Mutating a nanobody against a TerB family tellurite resistance protein

Target, a TerB family tellurite resistance protein from Flavobacteriaceae: MSEYLKYNISFYQNLGKLFYAIAAADKVVKAEELTKLQELIENDLLTSHIVNAESKADAQNAIINTFVWLDNDNEYNAEACYNSFVSFLDENRALFSNEINSVIMKIAGKISSSFSGQNKSELIMLAKLNLELKKQHAD

Starting nanobody, numbered sequentially like the target rather than by an antibody scheme: EVQLVESGGGLVQAGGSLRLFCAASGFTVSDYNMAWLRQAPGKRREWVALIYTSGRTSYADSVKDRFTISRDNAKNTVSLQMNSLKPEDTAIYFCARLSFLSPILWGQGTQVTVSS

Here is the predicted structure of the unmutated complex.
């Protein structure tokens, strides 16, 4: 059935929220962090078989644009963005297969370690994320 | 009709300065987050500077305090003032518009070459 998409733009926007939350945990986000995020998306998400070829540009754009939007005027703090992602995750657990969860954790960990090492807030957030992704489907 | 056109590139000696311009048509620059990126030979594009709708700016550490992104709303342009240029700043420089839900809009780029 080629007329449906498993992952819509909202899914990728929520990945952007998550990745921003990790990048911004108790630190200022710098432009080189966008360069690293773009590389991680290209190397780890867009090379997976999870994202079809026709959606790759849209996925990358949705993630990057959401990340930059949240970083705009500091109205959105890291914890609020993380909680927003978890709410989306809770409402959409069927989209979060073991395969996509593994990719999400891989990228999240690389974001945390790439931006001048990990801090306590990032480590706590990564531990919480791992637990949330491992929860069983409610329905 | 929506497009970005970069200008102001060229050859400059190390330690010199250059100002790049990005002219926007079909939209108002102050309504969007705008950025400069660059791509050196054999490397991926890297994000150099951003100017947000709020007017806040962000820079890569490699160019901080040497480069200044700004916008001129009356001329509908974004510019990049580049001072204390180094050979490693040699690249094609691209202007970008970021839009919620729309593809990132790119210009065609302008070459900057810094000789030692």
């Amino acid at each position: 059935m080629s007329e449906y998409l498993k992952y819509n733009i909202s899914f990728y926007q929520n990945l952007g929220k998550l990745f921003y939350a990790i990048a911004a945990a108790d630190k200022v986000v710098k432009a080189e962090e966008l360069t690293k995020l773009q590389e991680l998306i290209e190397n780890d998400l867009l090379t997976s078989h999870i994202v079809n070829a026709e959606s790759k540009a849209d996925a990358q754009n949705a993630i990057i644009n959401t990340f930059v939007w949240l970083d705009n005027d500091n109205e959105y703090n890291a914890e609020a963005c993380y909680n927003s992602f978890v709410s989306f995750l809770d409402e959409n657990r069927a989209l979060f297969s073991n395969e996509i969860n593994s990719v999400i954790m891989k990228i999240a960990g690389k974001i945390s370690s790439s931006f001048s090492g990990q801090n306590k807030s990032e480590l706590i957030m990564l531990a919480k994320l791992n637990l949330e992704l491992k929860k069983q489907h409610a329905d | 009709e929506v497009q970005l056109v970069e200008s102001g590139g060229g050859l400059v000696q190390a330690g010199g300065s250059l100002r790049l311009f990005c002219a926007a048509s079909g939209f108002t620059v102050s309504d969007y987050n705008m950025a400069w990126l660059r791509q050196a030979p054999g490397k991926r594009r890297e994000w150099v500077a951003l100017i947000y709708t709020s007017g806040r700016t962000s820079y890569a550490d490699s160019v901080k305090d040497r480069f200044t992104i700004s916008r001129d709303n009356a001329k509908n342009t974004v510019s990049l003032q580049m001072n204390s240029l180094k050979p490693e700043d040699t690249a094609i420089y691209f202007c970008a518009r970021l839009s919620f839900l729309s593809p990132i809009l790119w210009g065609q780029g302008t070459q900057v070459t810094v000789s030692s």

All structures and outcomes here are computed predictions for the binding interface, not measurements.

1. Problem: The starting nanobody, our first reference, receives S54Y, S58T and I104L. S58 hydrogen-bonds to the backbone of target A31, while S54 only grazes target N72 and D73, and I104 grazes target N61, I64 and N65. What happens to binding? Solution: Predicted binding is reduced, and the reference stays. Y54 packs against target N72, but T58 lacks the hydrogen bond and binder Y59 loses its backbone bond to target A31. The new packing probably does not repay these losses.

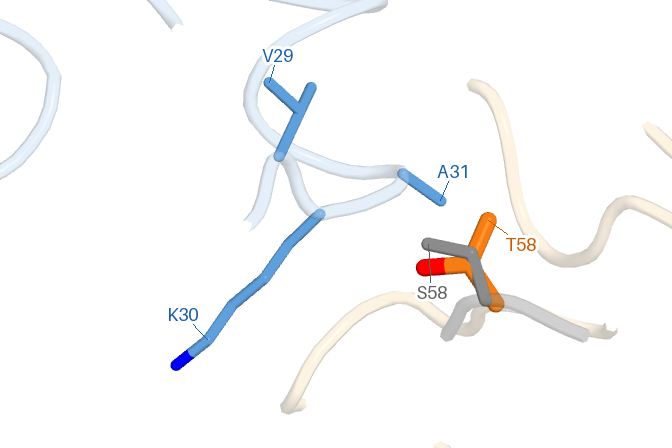
S58T beside target V29, K30 and A31, with the old side chain gray, the new one orange and target residues blue. The close-ups each come from a single predicted structure, whose polar contacts are dashed; a bond that most other predictions lack is treated as absent in the text.

2. Problem: Consider D31K, Y59R and F100M. Binder D31 has no steady contact, Y59 shares a backbone hydrogen bond with target A31, and F100 rests against target Q13, T66 and W69. Which way does the prediction move? Solution: Predicted affinity rises, and this design becomes the reference. M100 packs against target N65, T66 and W69, and binder R44 gains packing on target E39. Binder K31 makes no steady contact and R59 gives up the backbone bond. Flexible methionine may fit this surface better than a rigid ring, though no mutation is tested alone.

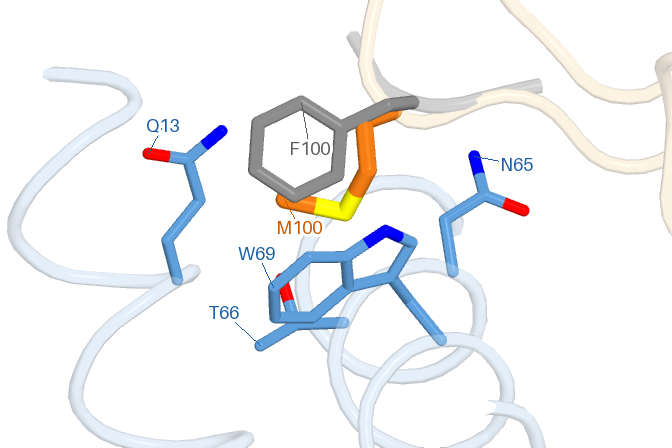
F100M with target Q13, N65, T66 and W69.

3. Problem: Binder N33 in CDR1 lies against target V68 and N72, and S58 still bonds to the backbone of target A31. What do N33I and S58I do? Solution: Computed binding goes up, and both mutations are carried forward. I33 adds target W69 to its contacts, and binder T53 and L98 also engage W69, although some packing elsewhere is lost. I58 only brushes the target. The likely gain is a nonpolar side chain covering the hydrophobic V68 and W69 patch.

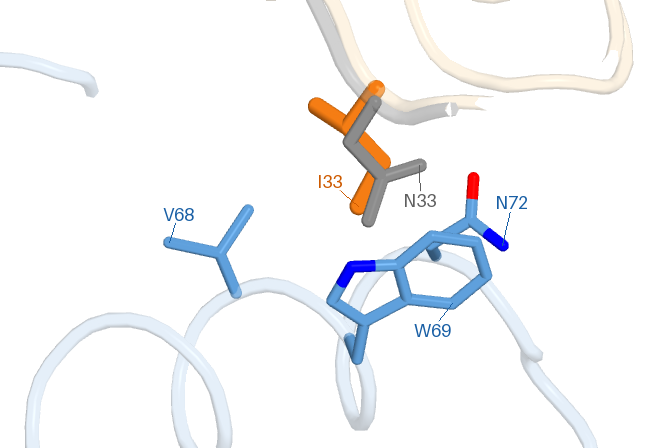
N33I with target V68, W69 and N72.

4. Problem: Binder I33 covers target V68, W69 and N72, and S99 in CDR3 bonds to target N65 through its backbone. How do I33M and S99G fare? Solution: The pair is predicted to destabilize the complex and is dropped. Both positions keep their partners, while binder D61 loses packing on target K30. The contacts explain little, but methionine and glycine are both more flexible and may cost more to hold in place.

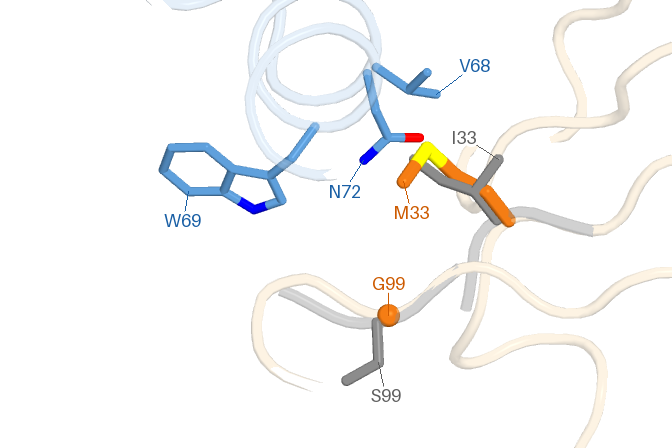
I33M and S99G with target V68, W69 and N72.

5. Problem: Take Y52H, L98I and S99I. Y52 hydrogen-bonds to target D71 and packs against D71 and N72. L98 touches target V68 and makes a backbone bond to W69, and S99 makes one to target N65. What is the result? Solution: Predicted affinity falls, so the reference stands. These contacts all survive and I98 adds packing on target N65, while binder W47 slips off target A31. The smaller ring at 52 or the bulkier residue at 99 may fit less well, but the contacts do not say which.

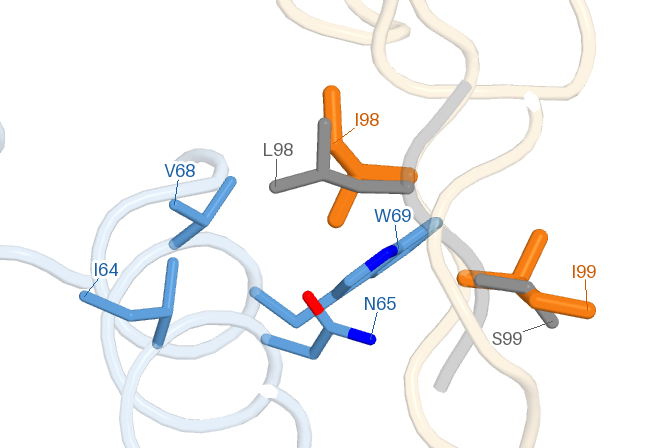
L98I and S99I with target I64, N65, V68 and W69.

6. Problem: Binder T53 packs on target W69 and hydrogen-bonds to N72 through both side chain and backbone. S102 makes a backbone bond to target N65, and P103 skims target N61 and N65. What follows from T53W, S102T and P103R? Solution: Computed binding goes down sharply, and the design is set aside. R103 gains a salt bridge with target D58 and packs on N61, but W53 loses the side-chain bond to target N72. Losing that hydroxyl, or the proline that stiffens CDR3, may outweigh the new charge pair.

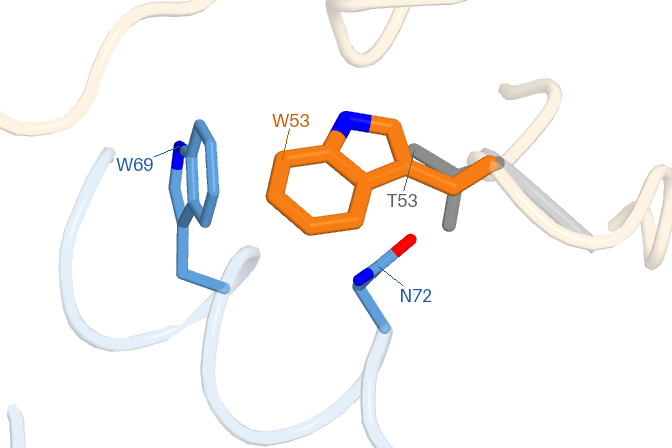
T53W with target W69 and N72.

7. Problem: Binder I58 and R59 lie loosely against the target around K30 and A31. What do I58V and R59V change? Solution: Predicted binding is essentially unchanged, and the reference is kept. V58 packs on target K30 and A31, and V59 just grazes A31. Binder W47 and D61 lose packing on those same residues, so the exchanges may cancel.

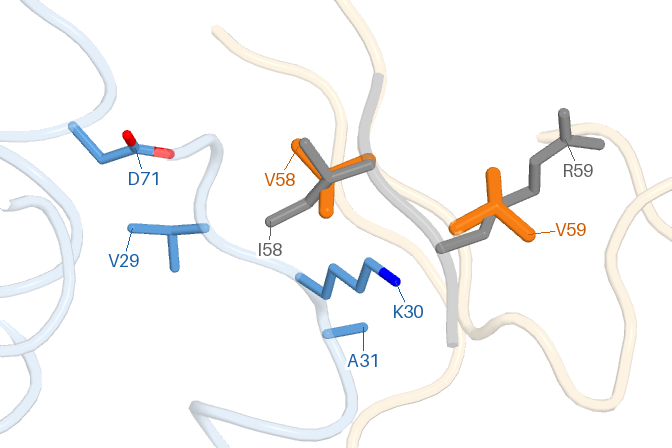
I58V and R59V with target V29, K30, A31 and D71.

8. Problem: Binder Y52 sits against target D71 and N72, hydrogen-bonded to D71, and S102 holds target N65 by its backbone. How does a design with Y52N and S102Y compare? Solution: Predicted affinity falls steeply, and neither mutation is kept. N52 bonds to and packs on target N72 but leaves D71, while Y102 retains the backbone bond. Asparagine is probably too short to replace tyrosine, though the added bulk at 102 may also matter.

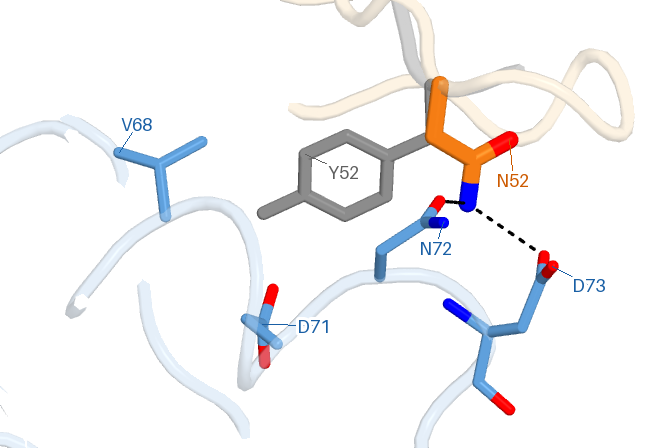
Y52N with target V68, D71, N72 and D73.

9. Problem: Now apply Y52G, I58L and S102N. Y52 engages target D71 and N72, I58 brushes target V29, K30, A31 and D71, and S102 bonds to target N65. What is the effect? Solution: Predicted binding is greatly reduced, and the reference remains. No reliable bound structure emerges, so new contacts cannot be read. Removing the entire tyrosine side chain is a plausible cause.

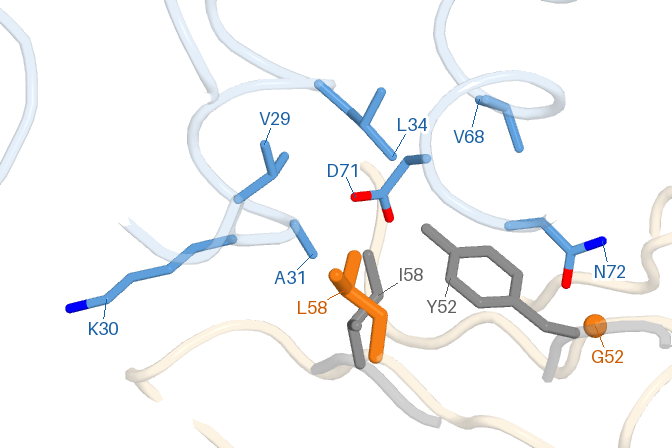
I58L and Y52G with target V29, K30, A31, L34, V68, D71 and N72.

10. Problem: Binder I33 rests on target V68, W69 and N72, while S102 bonds to target N65 and P103 lightly touches it. What comes of I33H, S102N and P103H? Solution: These mutations are predicted to destabilize the complex severely and are discarded. The nanobody cannot be placed with confidence. A polar ring may suit the hydrophobic patch poorly, and replacing proline may loosen CDR3.

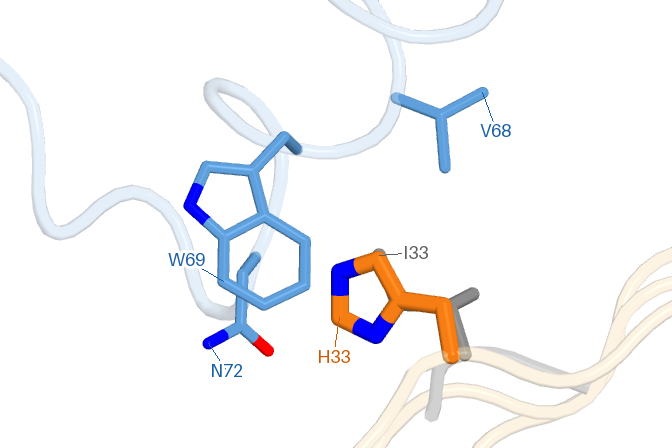
I33H with target V68, W69 and N72.

11. Problem: Binder I33 and L98 both pack against target V68, and both contact W69. How does the interface respond to I33T and L98R? Solution: Computed binding goes far down, leaving the reference in place. Here too the binding mode is uncertain. Threonine keeps isoleucine's branching but offers less nonpolar surface, and arginine would bring a charge onto the same hydrophobic patch, so either could be costly.

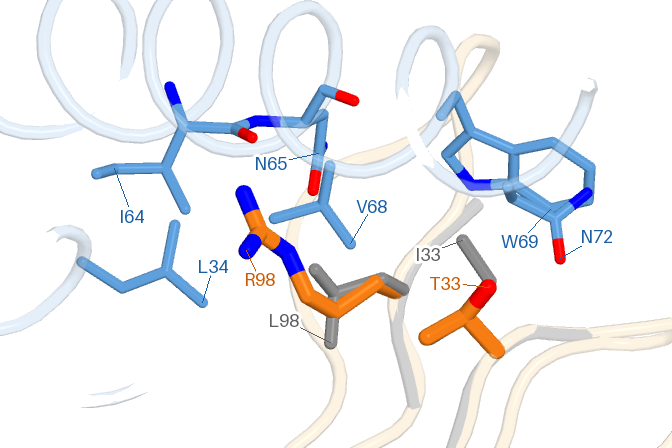
L98R and I33T laid onto the reference pose, with target L34, I64, N65, V68, W69 and N72.

12. Problem: Consider I33S, Y52L and R56K. I33 covers target V68, W69 and N72, Y52 bonds to target D71, and R56 holds D71 by a salt bridge and a bond to its backbone. What is the outcome? Solution: There is a large fall in predicted affinity, and the design is dropped. K56 preserves both links, but S33 only grazes target V68 and L52 keeps only N72. Binder S54 gains hydrogen bonds to target N72, while T53 leaves W69. The contacts point to positions 33 and 52 more than to 56.

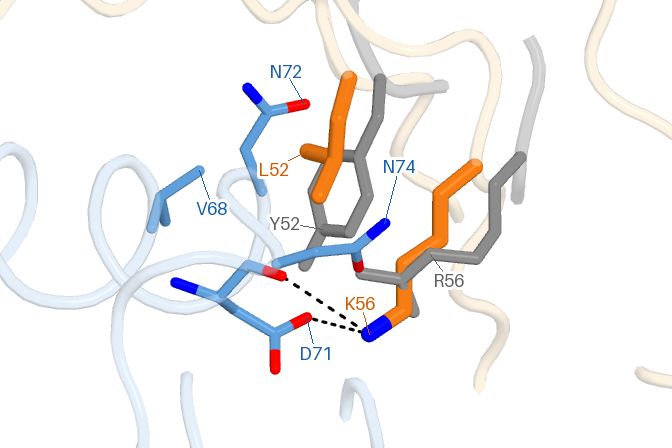
Y52L and R56K with target V68, D71, N72 and N74.

13. Problem: Binder Y32 just reaches target W69, L98 packs on target V68 and bonds to W69 through its backbone, and S99 makes a backbone bond to target N65. What do Y32I, L98I and S99A give? Solution: Predicted binding is improved, making this the new reference. Binder I32 packs on target W69, I98 adds packing on N65, and both backbone bonds persist. Fuller nonpolar coverage of this helix is the likely reason. L98I also appears in design 5, where predicted affinity falls, so its companions evidently matter.

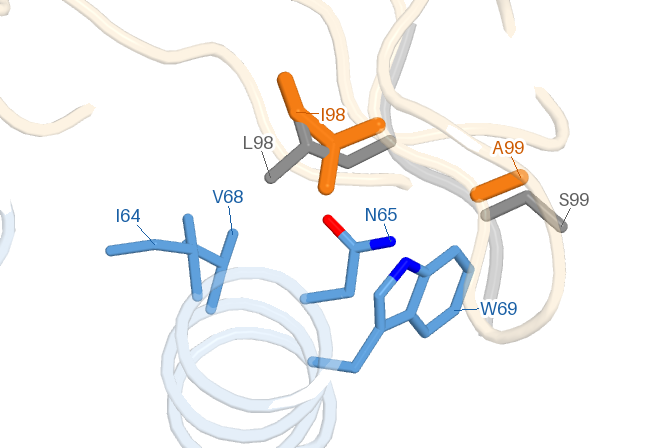
L98I and S99A with target I64, N65, V68 and W69.

14. Problem: Binder I33 packs against target V68, W69 and N72, and I98 against N65 and V68, with a backbone bond to W69. Where do I33D and I98L lead? Solution: Predicted binding is strongly reduced, and the reference holds. D33 and L98 keep only target V68, and binder I32 and T53 also lose W69. Earlier references carry leucine at 98, so the likelier cause is aspartate, whose charge is costly to bury.

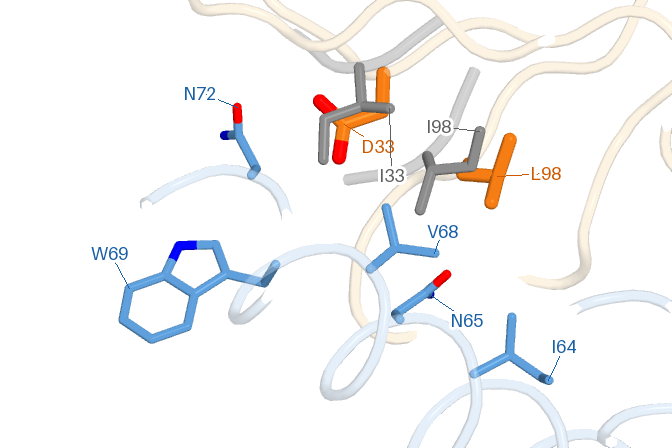
I33D and I98L with target I64, N65, V68, W69 and N72.

15. Problem: Take I33F, Y52K and I104F. I33 lies on target V68, W69 and N72, Y52 on D71 and N72, and I104 skims target N61, I64 and N65. How does the complex fare? Solution: Computed binding goes down by a wide margin, and none is retained. F33 keeps the same partners, F104 packs on target N61, and K52 and R56 form new salt bridges with target D71 and D73, respectively. Yet the packing at 52 disappears, binder T53 loses its bonds to target N72, and L50 leaves target L34. Exposed charge pairs probably cannot replace that close fit.

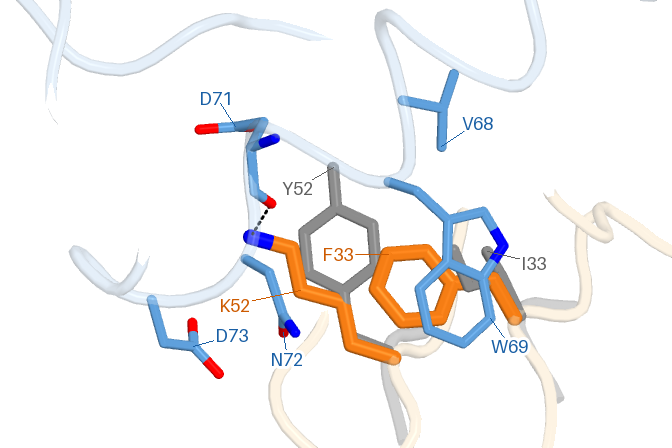
I33F and Y52K with target V68, W69, D71, N72 and D73.

16. Problem: Binder T53 engages target W69 and N72, R56 forms a salt bridge with target D71, and I98 packs on target N65 and V68. What do T53S, R56V and I98Y do? Solution: They are predicted to destabilize the complex greatly, and the reference stays. No dependable pose is found. Valine cannot form the salt bridge and tyrosine may crowd the target helix, but these effects cannot be separated.

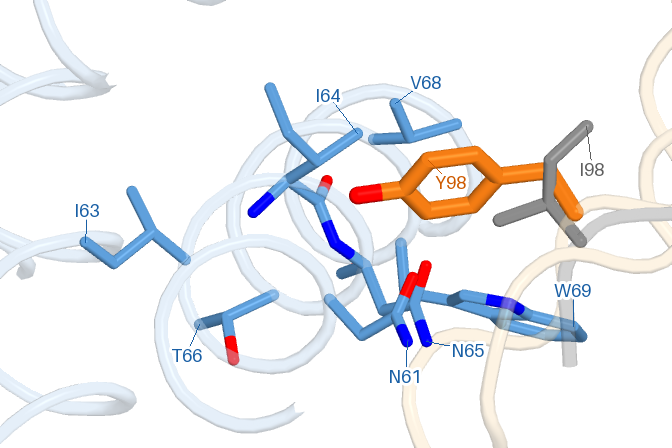
I98Y laid onto the reference pose, with target N61, I63, I64, N65, T66, V68 and W69.

Design 13 is the best overall, with a confidently modelled interface and predicted binding far above the start. It carries D31K, Y32I, N33I, S58I, Y59R, L98I, S99A and F100M.

Final nanobody: EVQLVESGGGLVQAGGSLRLFCAASGFTVSKIIMAWLRQAPGKRREWVALIYTSGRTIRADSVKDRFTISRDNAKNTVSLQMNSLKPEDTAIYFCARIAMLSPILWGQGTQVTVSS

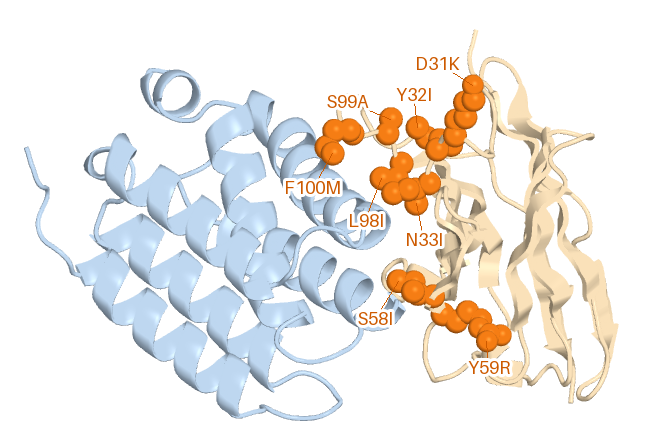
The final complex, with the target pale blue, the binder pale orange and the side chains that differ from the start as orange spheres.

What does this target want from a binder? The predictions favor aliphatic cover for target V68 and W69, supplied by isoleucine at binder positions 32, 33 and 98 and methionine at 100. At target D71 and N72, they favor tyrosine at binder 52, threonine at 53 and a positive charge at 56. Binder positions 99 and 102 hold target N65 through their backbones, with small alanine and serine side chains in the best design.

The framework supplies the rest and is never mutated here. Binder W47 packs on target A31, L34, T35 and I64, with L50 of CDR2 nearby on target L34 and V68. Binder R44 and D61 form salt bridges with target E42 and K30, respectively. Binder positions 58 and 59 appear more tolerant.

The predictions disfavor designs that replace I33 or Y52, put arginine or tyrosine at 98, replace S102 or P103, or trade close packing and hydrogen bonds for new salt bridges. Because every design combines mutations, these preferences for single positions remain inferences.